# Substitutions in a nanobody against a Legionella DUF4286 family protein

The target was a DUF4286 family protein from Legionella: MINQDNIIYEVNVCTHADIADEYYSWLREHTQQMLSFSGFKEVSILKEIKSDVKNLHYFTVHYYVESLHALEQYLSQHAEYMRAQALEKFSGQFTVSRRVFAVVYENRQ

The starting nanobody, numbered sequentially along its chain, was: EVQLQASGGGLVQAGGSLRLSCAASGRSSGFLRTAWFRQAPGKEREFVTAIALDGRTTSYTDSVKGRFTISRDNAKNTVYLEMNSLKPEDTAVYYCATDNNPEADLSGDESEYKYWGQGTQVTVSS

The predicted pose of the binder on its target:
Amino acid sequence: MINQDNIIYEVNVCTHADIADEYYSWLREHTQQMLSFSGFKEVSILKEIKSDVKNLHYFTVHYYVESLHALEQYLSQHAEYMRAQALEKFSGQFTVSRRVFAVVYENRQ
Amino acid sequence: EVQLQASGGGLVQAGGSLRLSCAASGRSSGFLRTAWFRQAPGKEREFVTAIALDGRTTSYTDSVKGRFTISRDNAKNTVYLEMNSLKPEDTAVYYCATDNNPEADLSGDESEYKYWGQGTQVTVSS
């Protein structure tokens, strides 16, 4: 059975290179806002090592969310407004895709 | 505003190959999802393939899978369609289309694409 606690909410973003620095700066502030939602505990912003696609920058954001219920509450109550922020500022300059994972095993040293 | 130019069509024998290009000019901010559609004489325009900005997310209609490959070169603002093992039923005017939807889901619904190229004729003789 998949545990509905310990959730990773993954947001993958691809931007044109000419706005990537501005996008990253905005993303730092945006992810801080995301951590204010109930159940959102940690965030990592990841950049892909060794990309062969010129003029594009890839960011992946992993939010650690304590439960699927907390993520569903965010999606129903806040996601539209939060997603609108990127559209207002960067429309036509990025693409986004999203996945949700349950953590089924972790081993930390 | 994005303007699209499709090129590379021509006459080819069955089993042959062609490479189509869809070049964008003007502002590149509307060149996010790019698709190829085709229209054969007397038929409705149909979806062929699409590619997202990331260059990795693609979709193909079943009849072209394994024969056609879509790719993009964002430094040139150009999308390519490599067509191999061409069949007479591939004969059509091929149109490229694009929009500024940031979602990476690729749509076969032509009404979702805002900007269209003129089209390039592909004719495959038997």
């Amino acid at each position: 059975m998949i545990n509905q606690d310990n959730i990773i909410y993954e947001v993958n973003v691809c931007t044109h290179a000419d706005i990537a620095d501005e996008y990253y700066s905005w993303l730092r502030e945006h992810t801080q806002q995301m951590l204010s939602f109930s159940g959102f505990k940690e965030v990592s912003i990841l950049k892909e090592i060794k990309s062969d696609v010129k003029n594009l920058h890839y960011f992946t954001v992993h939010y650690y969310v304590e439960s699927l219920h907390a993520l569903e509450q965010y999606l129903s109550q806040h996601a539209e407004y939060m997603r609108a922020q990127a559209l207002e500022k960067f429309s036509g300059q990025f693409t986004v895709s999203r996945r949700v994972f349950a953590v089924v095993y972790e081993n930390r040293q | 505003e994005v303007q699209l130019q499709a090129s590379g069509g021509g006459l080819v024998q069955a089993g042959g190959s062609l490479r189509l290009s869809c070049a964008a000019s003007g502002r590149s901010s509307g060149f996010l999802r790019t698709a190829w559609f085709r229209q054969a004489p007397g038929k409705e325009r149909e979806f062929v393939t699409a590619i997202a900005l990331d260059g990795r997310t693609t979709s193909y209609t079943d009849s072209v899978k394994g024969r056609f490959t879509i790719s993009r070169d964002n430094a040139k603002n150009t999308v390519y369609l490599e067509m191999n093992s061409l069949k007479p039923e591939d004969t059509a005017v091929y149109y490229c289309a694009t929009d500024n939807n940031p979602e990476a889901d690729l749509s076969g619904d032509e009404s979702e694409y805002k900007y269209w190229g003129q089209g390039t004729q592909v004719t495959v003789s038997s």

All structures and outcomes described here were predicted by computation, and none was measured in an experiment.

## Trial 1

Ser28Asn, in the binder's first complementarity-determining loop (CDR1), left predicted binding essentially unaltered. The starting design could not be placed on the target with confidence, and the new asparagine found no consistent partner there. The starting design remained the parent sequence, the best so far and the basis for the next substitution.

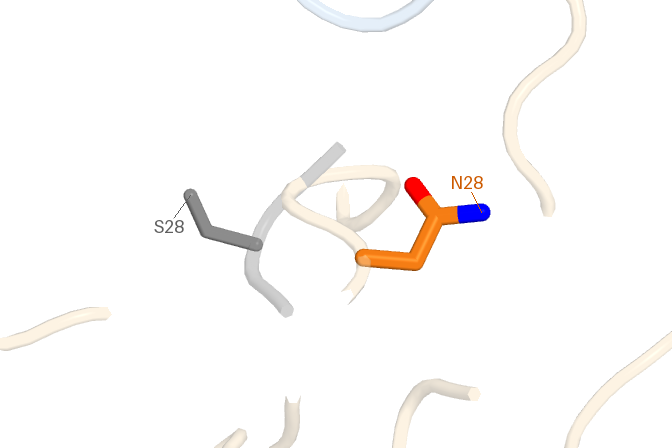
Ser28Asn, with the old binder overlaid on the new pose, shows the old side chain in gray and the new in orange, while target residues, blue in close-ups, are too distant to appear. Each close-up shows one of several predicted models, with close polar atoms joined by dashes; some don't hold up in repeat predictions, and the text doesn't count them.

## Trial 2

The binder bearing Gly30Pro in CDR1 was predicted to engage the target about as tightly as the parent sequence. Proline restricts a backbone that glycine leaves flexible, but neither version docked convincingly, and glycine was kept.

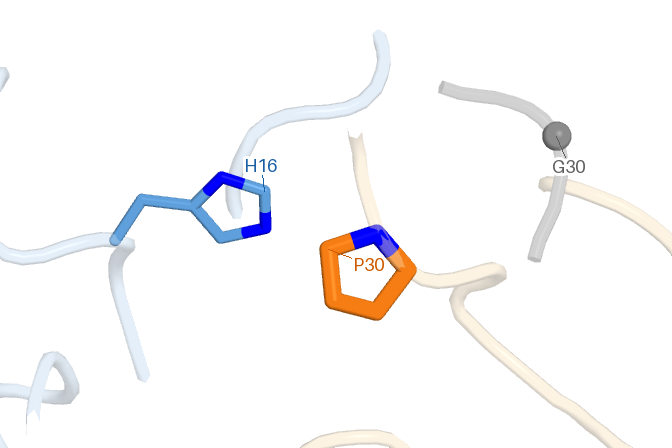
Gly30Pro is shown near target His16, with the old binder overlaid on the new pose.

## Trial 3

In a word, the prediction for Asp54Ile in CDR2 was worse. A short acidic side chain gave way to a branched hydrocarbon, but with no reliable complex for either sequence, the decline could not be traced to a contact.

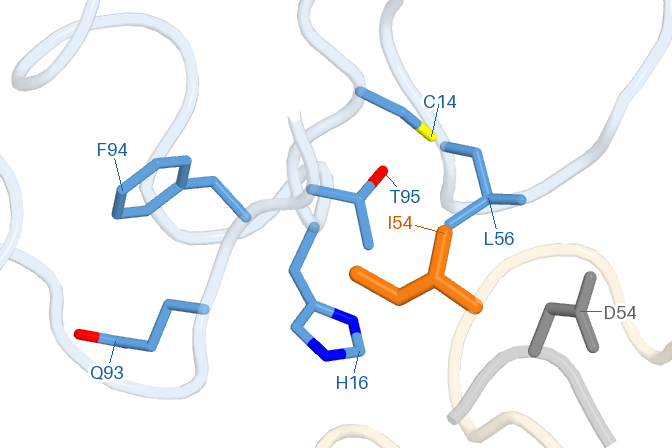
Asp54Ile is shown with target Cys14, His16, Leu56 and Gln93 to Thr95, the old binder overlaid on the new pose.

## Trial 4

The Pro102Val/Ala104Pro variant, set against the parent sequence, was a weaker predicted binder. The pair effectively moved a proline two places along CDR3. The binding geometry stayed uncertain, and the effects of the two substitutions could not be separated.

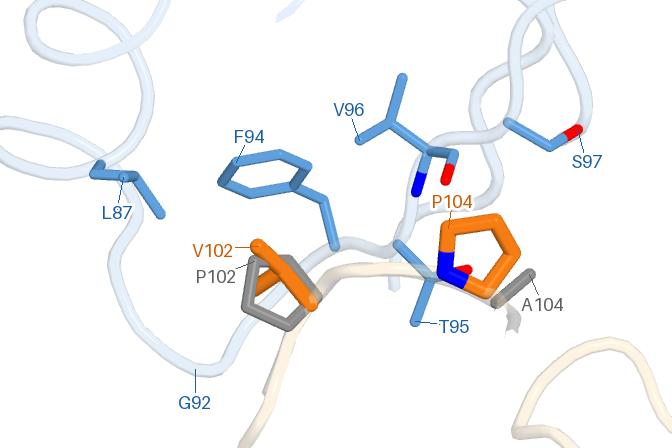
Pro102Val/Ala104Pro appears beside target Leu87, Gly92 and Phe94 to Ser97.

## Trial 5

Computationally, the binder carrying Leu32Glu bound comparably to the parent sequence. Exchanging a hydrophobic CDR1 side chain for a charged one left the binder's orientation unresolved, and the substitution was not retained.

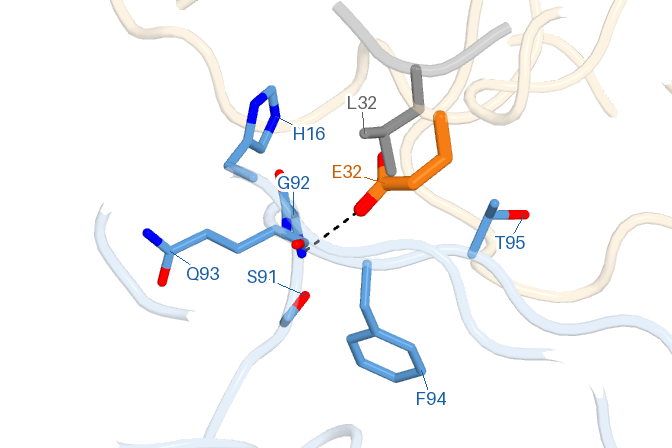
Leu32Glu is drawn with target His16 and Ser91 to Thr95.

## Trial 6

In silico, the Glu103Tyr variant's affinity declined relative to the parent sequence. CDR3 lost a negative charge and gained an aromatic ring, but neither complex was defined well enough to show which mattered.

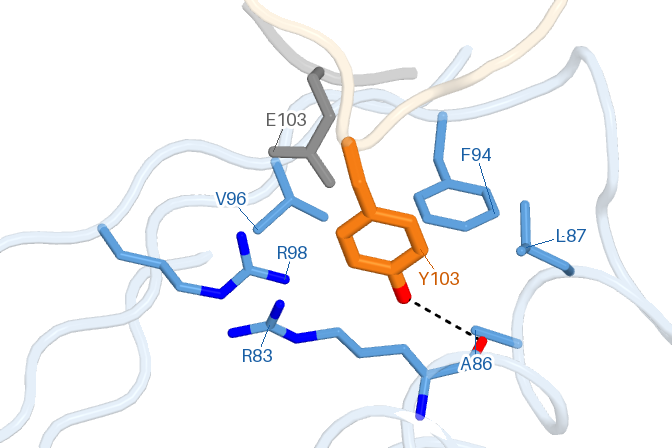
Glu103Tyr appears with target Arg83, Ala86, Leu87, Phe94, Val96 and Arg98.

## Trial 7

Pro102Gly produced no appreciable change in predicted binding. Removing the proline ring presumably loosened CDR3, yet no dependable binding mode emerged, and the parent sequence stood.

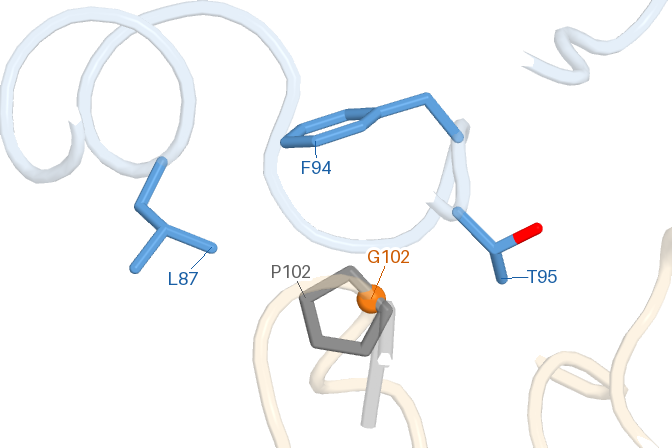
Pro102Gly is shown beside target Leu87, Phe94 and Thr95.

## Trial 8

The binder bearing Leu53Thr was predicted to engage the target less tightly than the parent sequence. Threonine offered less hydrophobic surface in CDR2, a possible cause that the two uncertain models could not confirm.

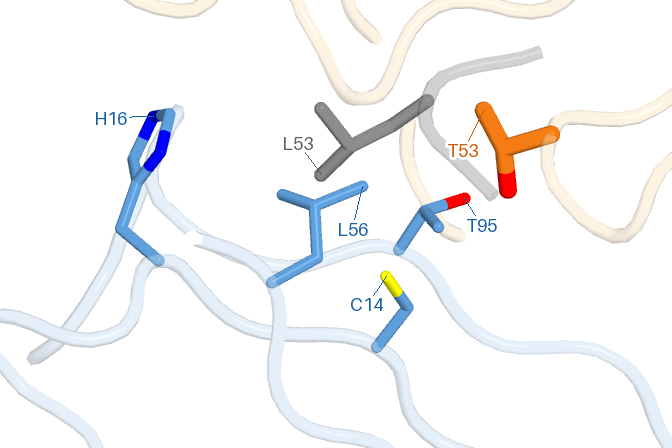
Leu53Thr is drawn with target Cys14, His16, Leu56 and Thr95.

## Trial 9

For Leu53Val/Glu103Gln, the computed verdict was worse. The pair shortened a CDR2 side chain and neutralized a CDR3 charge. No trustworthy contacts were available to explain the result, and the starting design remained the parent sequence.

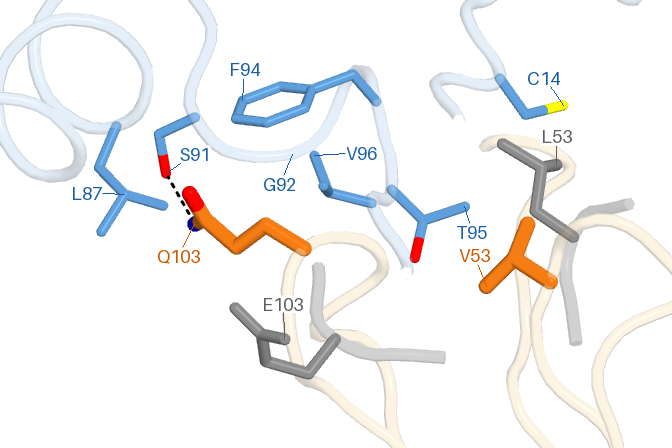
Leu53Val/Glu103Gln appears with target residues including Cys14, Leu87 and Phe94 to Val96.

## Trial 10

The Ser29Asn/Leu32Val variant, set against the parent sequence, was a stronger predicted binder. Where the binder's placement had been uncertain, CDR1 now had identifiable contacts: Val32 packed against target Gly92, while Asn29 only grazed target Gly92 and Gln93.

Glycine leaves its backbone accessible, and a compact valine may have fitted that surface better than leucine. Neither substitution was tested alone, however, so the gain belonged to the pair. Both entered the parent sequence.

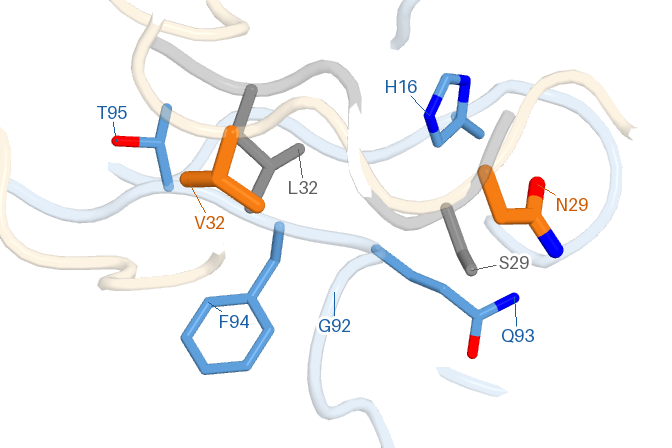
Ser29Asn/Leu32Val is shown with target His16 and Gly92 to Thr95.

## Trial 11

Computationally, the binder carrying Ala104Leu in CDR3 bound more favorably than the new parent sequence. Ala104 had formed a backbone-to-backbone hydrogen bond with target Val96. Leucine preserved it and added packing along the target strand at Thr95, Val96 and Ser97.

Elsewhere, target Thr95 lost its packing with binder Asp54 and a backbone hydrogen bond with binder Pro102. The surface covered by the larger side chain apparently outweighed these losses, and Leu104 was carried forward.

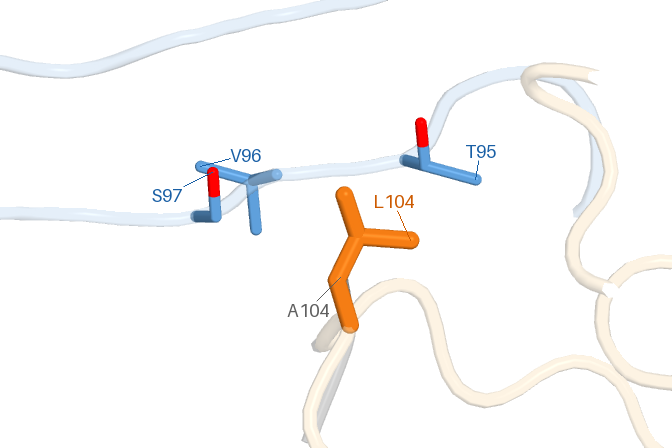
Ala104Leu is drawn beside target Thr95, Val96 and Ser97.

## Trial 12

In silico, the Asp54Val variant's affinity fell far below that of the parent sequence. In CDR2, Asp54 had rested against target Cys14 and made a backbone hydrogen bond to target Tyr58. With valine, the binder could no longer be positioned reliably. Like isoleucine earlier, valine is nonpolar and branches close to the backbone, which may have disfavored the loop shape that aspartate supported.

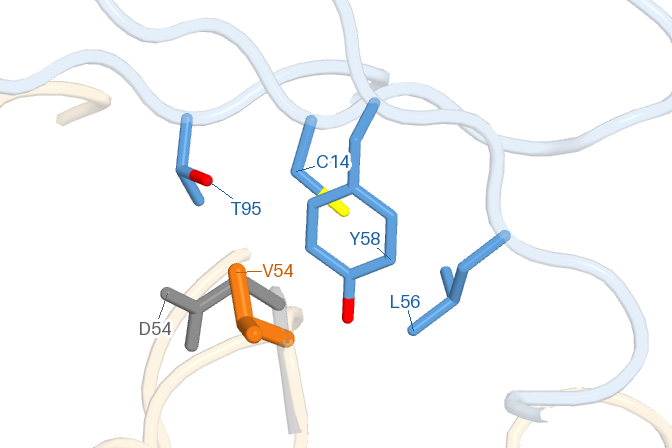
Asp54Val appears with target Cys14, Leu56, Tyr58 and Thr95.

## Trial 13

Leu53Ile/Asp54Ser produced far weaker predicted binding. Binder Leu53 had nestled among target His16, Leu56, Gln93, Phe94 and Thr95, next to the contacts made by binder Asp54. The variant had no well-defined binding mode. Keeping one CDR2 position hydrophobic and the other small and polar was evidently insufficient, although either substitution could have been responsible.

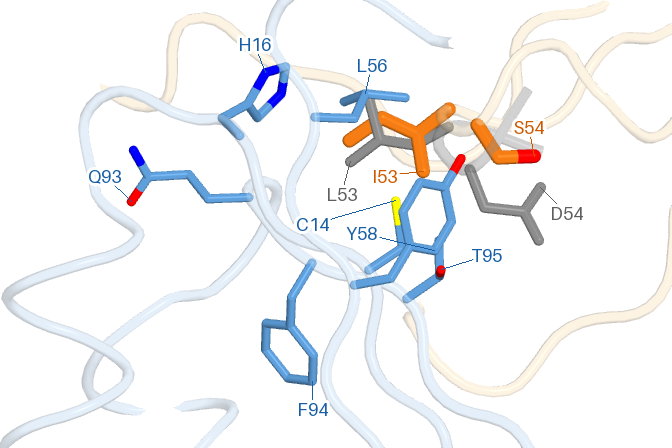
Leu53Ile/Asp54Ser is shown with target Cys14, His16, Leu56, Tyr58 and Gln93 to Thr95.

## Trial 14

The binder bearing Gly55Val in CDR2 was predicted to engage the target more tightly than the parent sequence. Gly55 had merely brushed target Leu56, whereas valine packed against both Val53 and Leu56 of the target. Giving these aliphatic residues a hydrophobic partner probably accounted for the gain.

Three contacts lapsed elsewhere: the packing of binder Asn29 with target Gly92, that of binder Leu53 with target Leu56, and a hydrogen bond between binder Asn100 and target Ser91. Val55 joined the parent sequence.

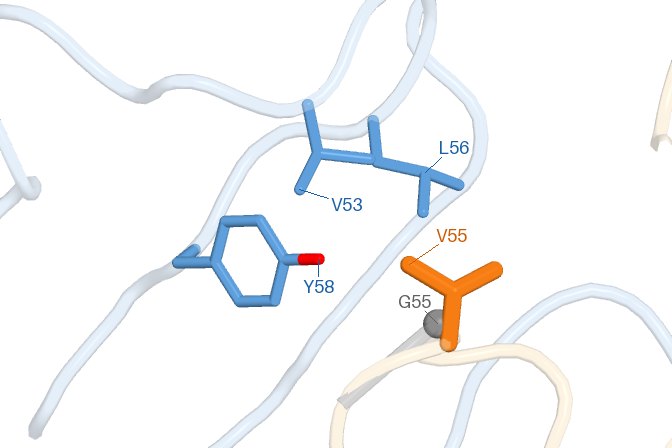
Gly55Val is drawn beside target Val53, Leu56 and Tyr58.

## Trial 15

Put briefly, the prediction for Val32Ala/Leu53Glu was much worse. In CDR1, alanine gave up valine's packing against target Gly92 and scarcely reached target Thr95. In CDR2, leucine's close fit with target His16, Gln93, Phe94 and Thr95 became glancing contacts between glutamate and target His16, Leu56 and Thr95.

Binder Phe31 newly lay against target Cys14, His16 and Leu56, suggesting a rearranged interface. Lost hydrophobic surface and the cost of burying a charge were both plausible causes, which this trial could not distinguish.

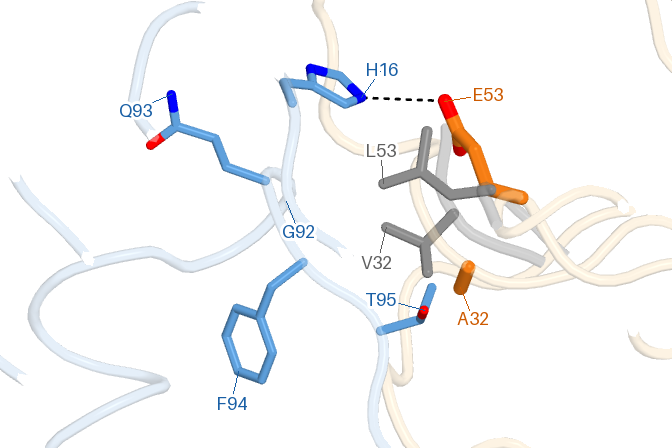
Val32Ala/Leu53Glu appears with target His16 and Gly92 to Thr95.

## Trial 16

The Leu53Asp/Asp54Ala variant, set against the parent sequence, was a far weaker predicted binder. A carboxylate replaced the leucine that had lain against target His16 and Gln93 to Thr95, and alanine replaced the aspartate that had met target Cys14 and Tyr58. No credible docking arrangement remained. Since CDR2 kept its net charge, the shape and placement of these side chains were probably what mattered.

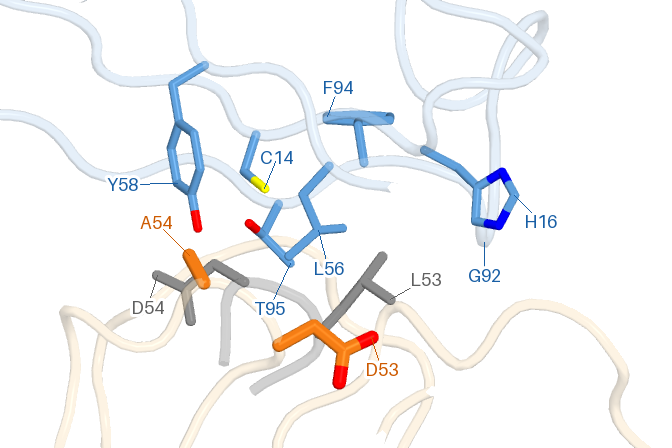
Leu53Asp/Asp54Ala is shown with target Cys14, His16, Leu56, Tyr58, Gly92, Phe94 and Thr95.

## The resulting design

The best design was that of trial 14, which carried Ser29Asn/Leu32Val/Gly55Val/Ala104Leu: EVQLQASGGGLVQAGGSLRLSCAASGRSNGFVRTAWFRQAPGKEREFVTAIALDVRTTSYTDSVKGRFTISRDNAKNTVYLEMNSLKPEDTAVYYCATDNNPELDLSGDESEYKYWGQGTQVTVSS

Its predicted binding was far better than that of the starting design, although the interface was modelled with only moderate confidence.

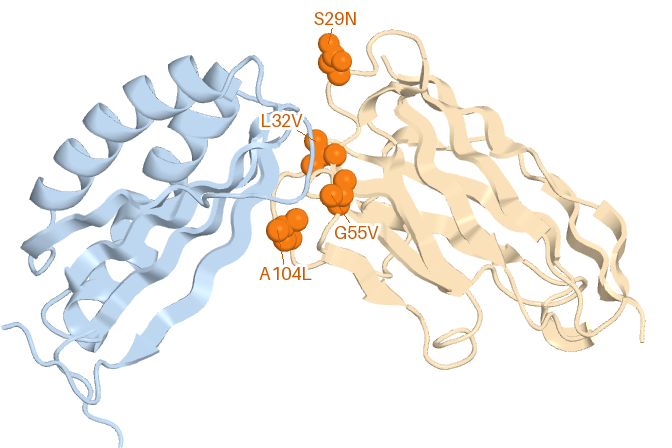
The whole final complex shows the target in pale blue and the binder in pale orange, with side chains that differ from the start as orange spheres.

## What the predictions favored

In CDR2, the predictions favored an aspartate between two hydrophobic residues. Binder Leu53 covered target His16 and Gln93 to Thr95, Asp54 engaged target Cys14 and Tyr58, and Val55 met target Val53 and Leu56. Beside them, binder Arg56, which was never varied, formed salt bridges with target Glu48 and Asp52 and leaned on target Tyr58.

In CDR3, they favored backbone pairing reinforced by nonpolar side chains. Binder Pro102 and Leu104 both hydrogen-bonded through their backbones to that of target Val96. The proline also contacted target Leu87, Phe94 and Val96, while the leucine lay along target Thr95 to Ser97. Between them, the acidic Glu103 paired with target Arg98. In CDR1, Asn29 and the compact Val32 were favored as a pair, with Val32 and the backbone of Gly30 holding target Gly92.

The changes to avoid were chiefly replacements of binder Leu53 or Asp54, since every variant altering either had weaker predicted binding, even when the chemistry was similar. Variants that removed the charge at binder position 103 or moved the proline from 102 to 104 also fared worse. The predictions favored keeping those residues and adding aliphatic bulk at binder positions 55 and 104, where small residues had left neighboring target surface uncovered.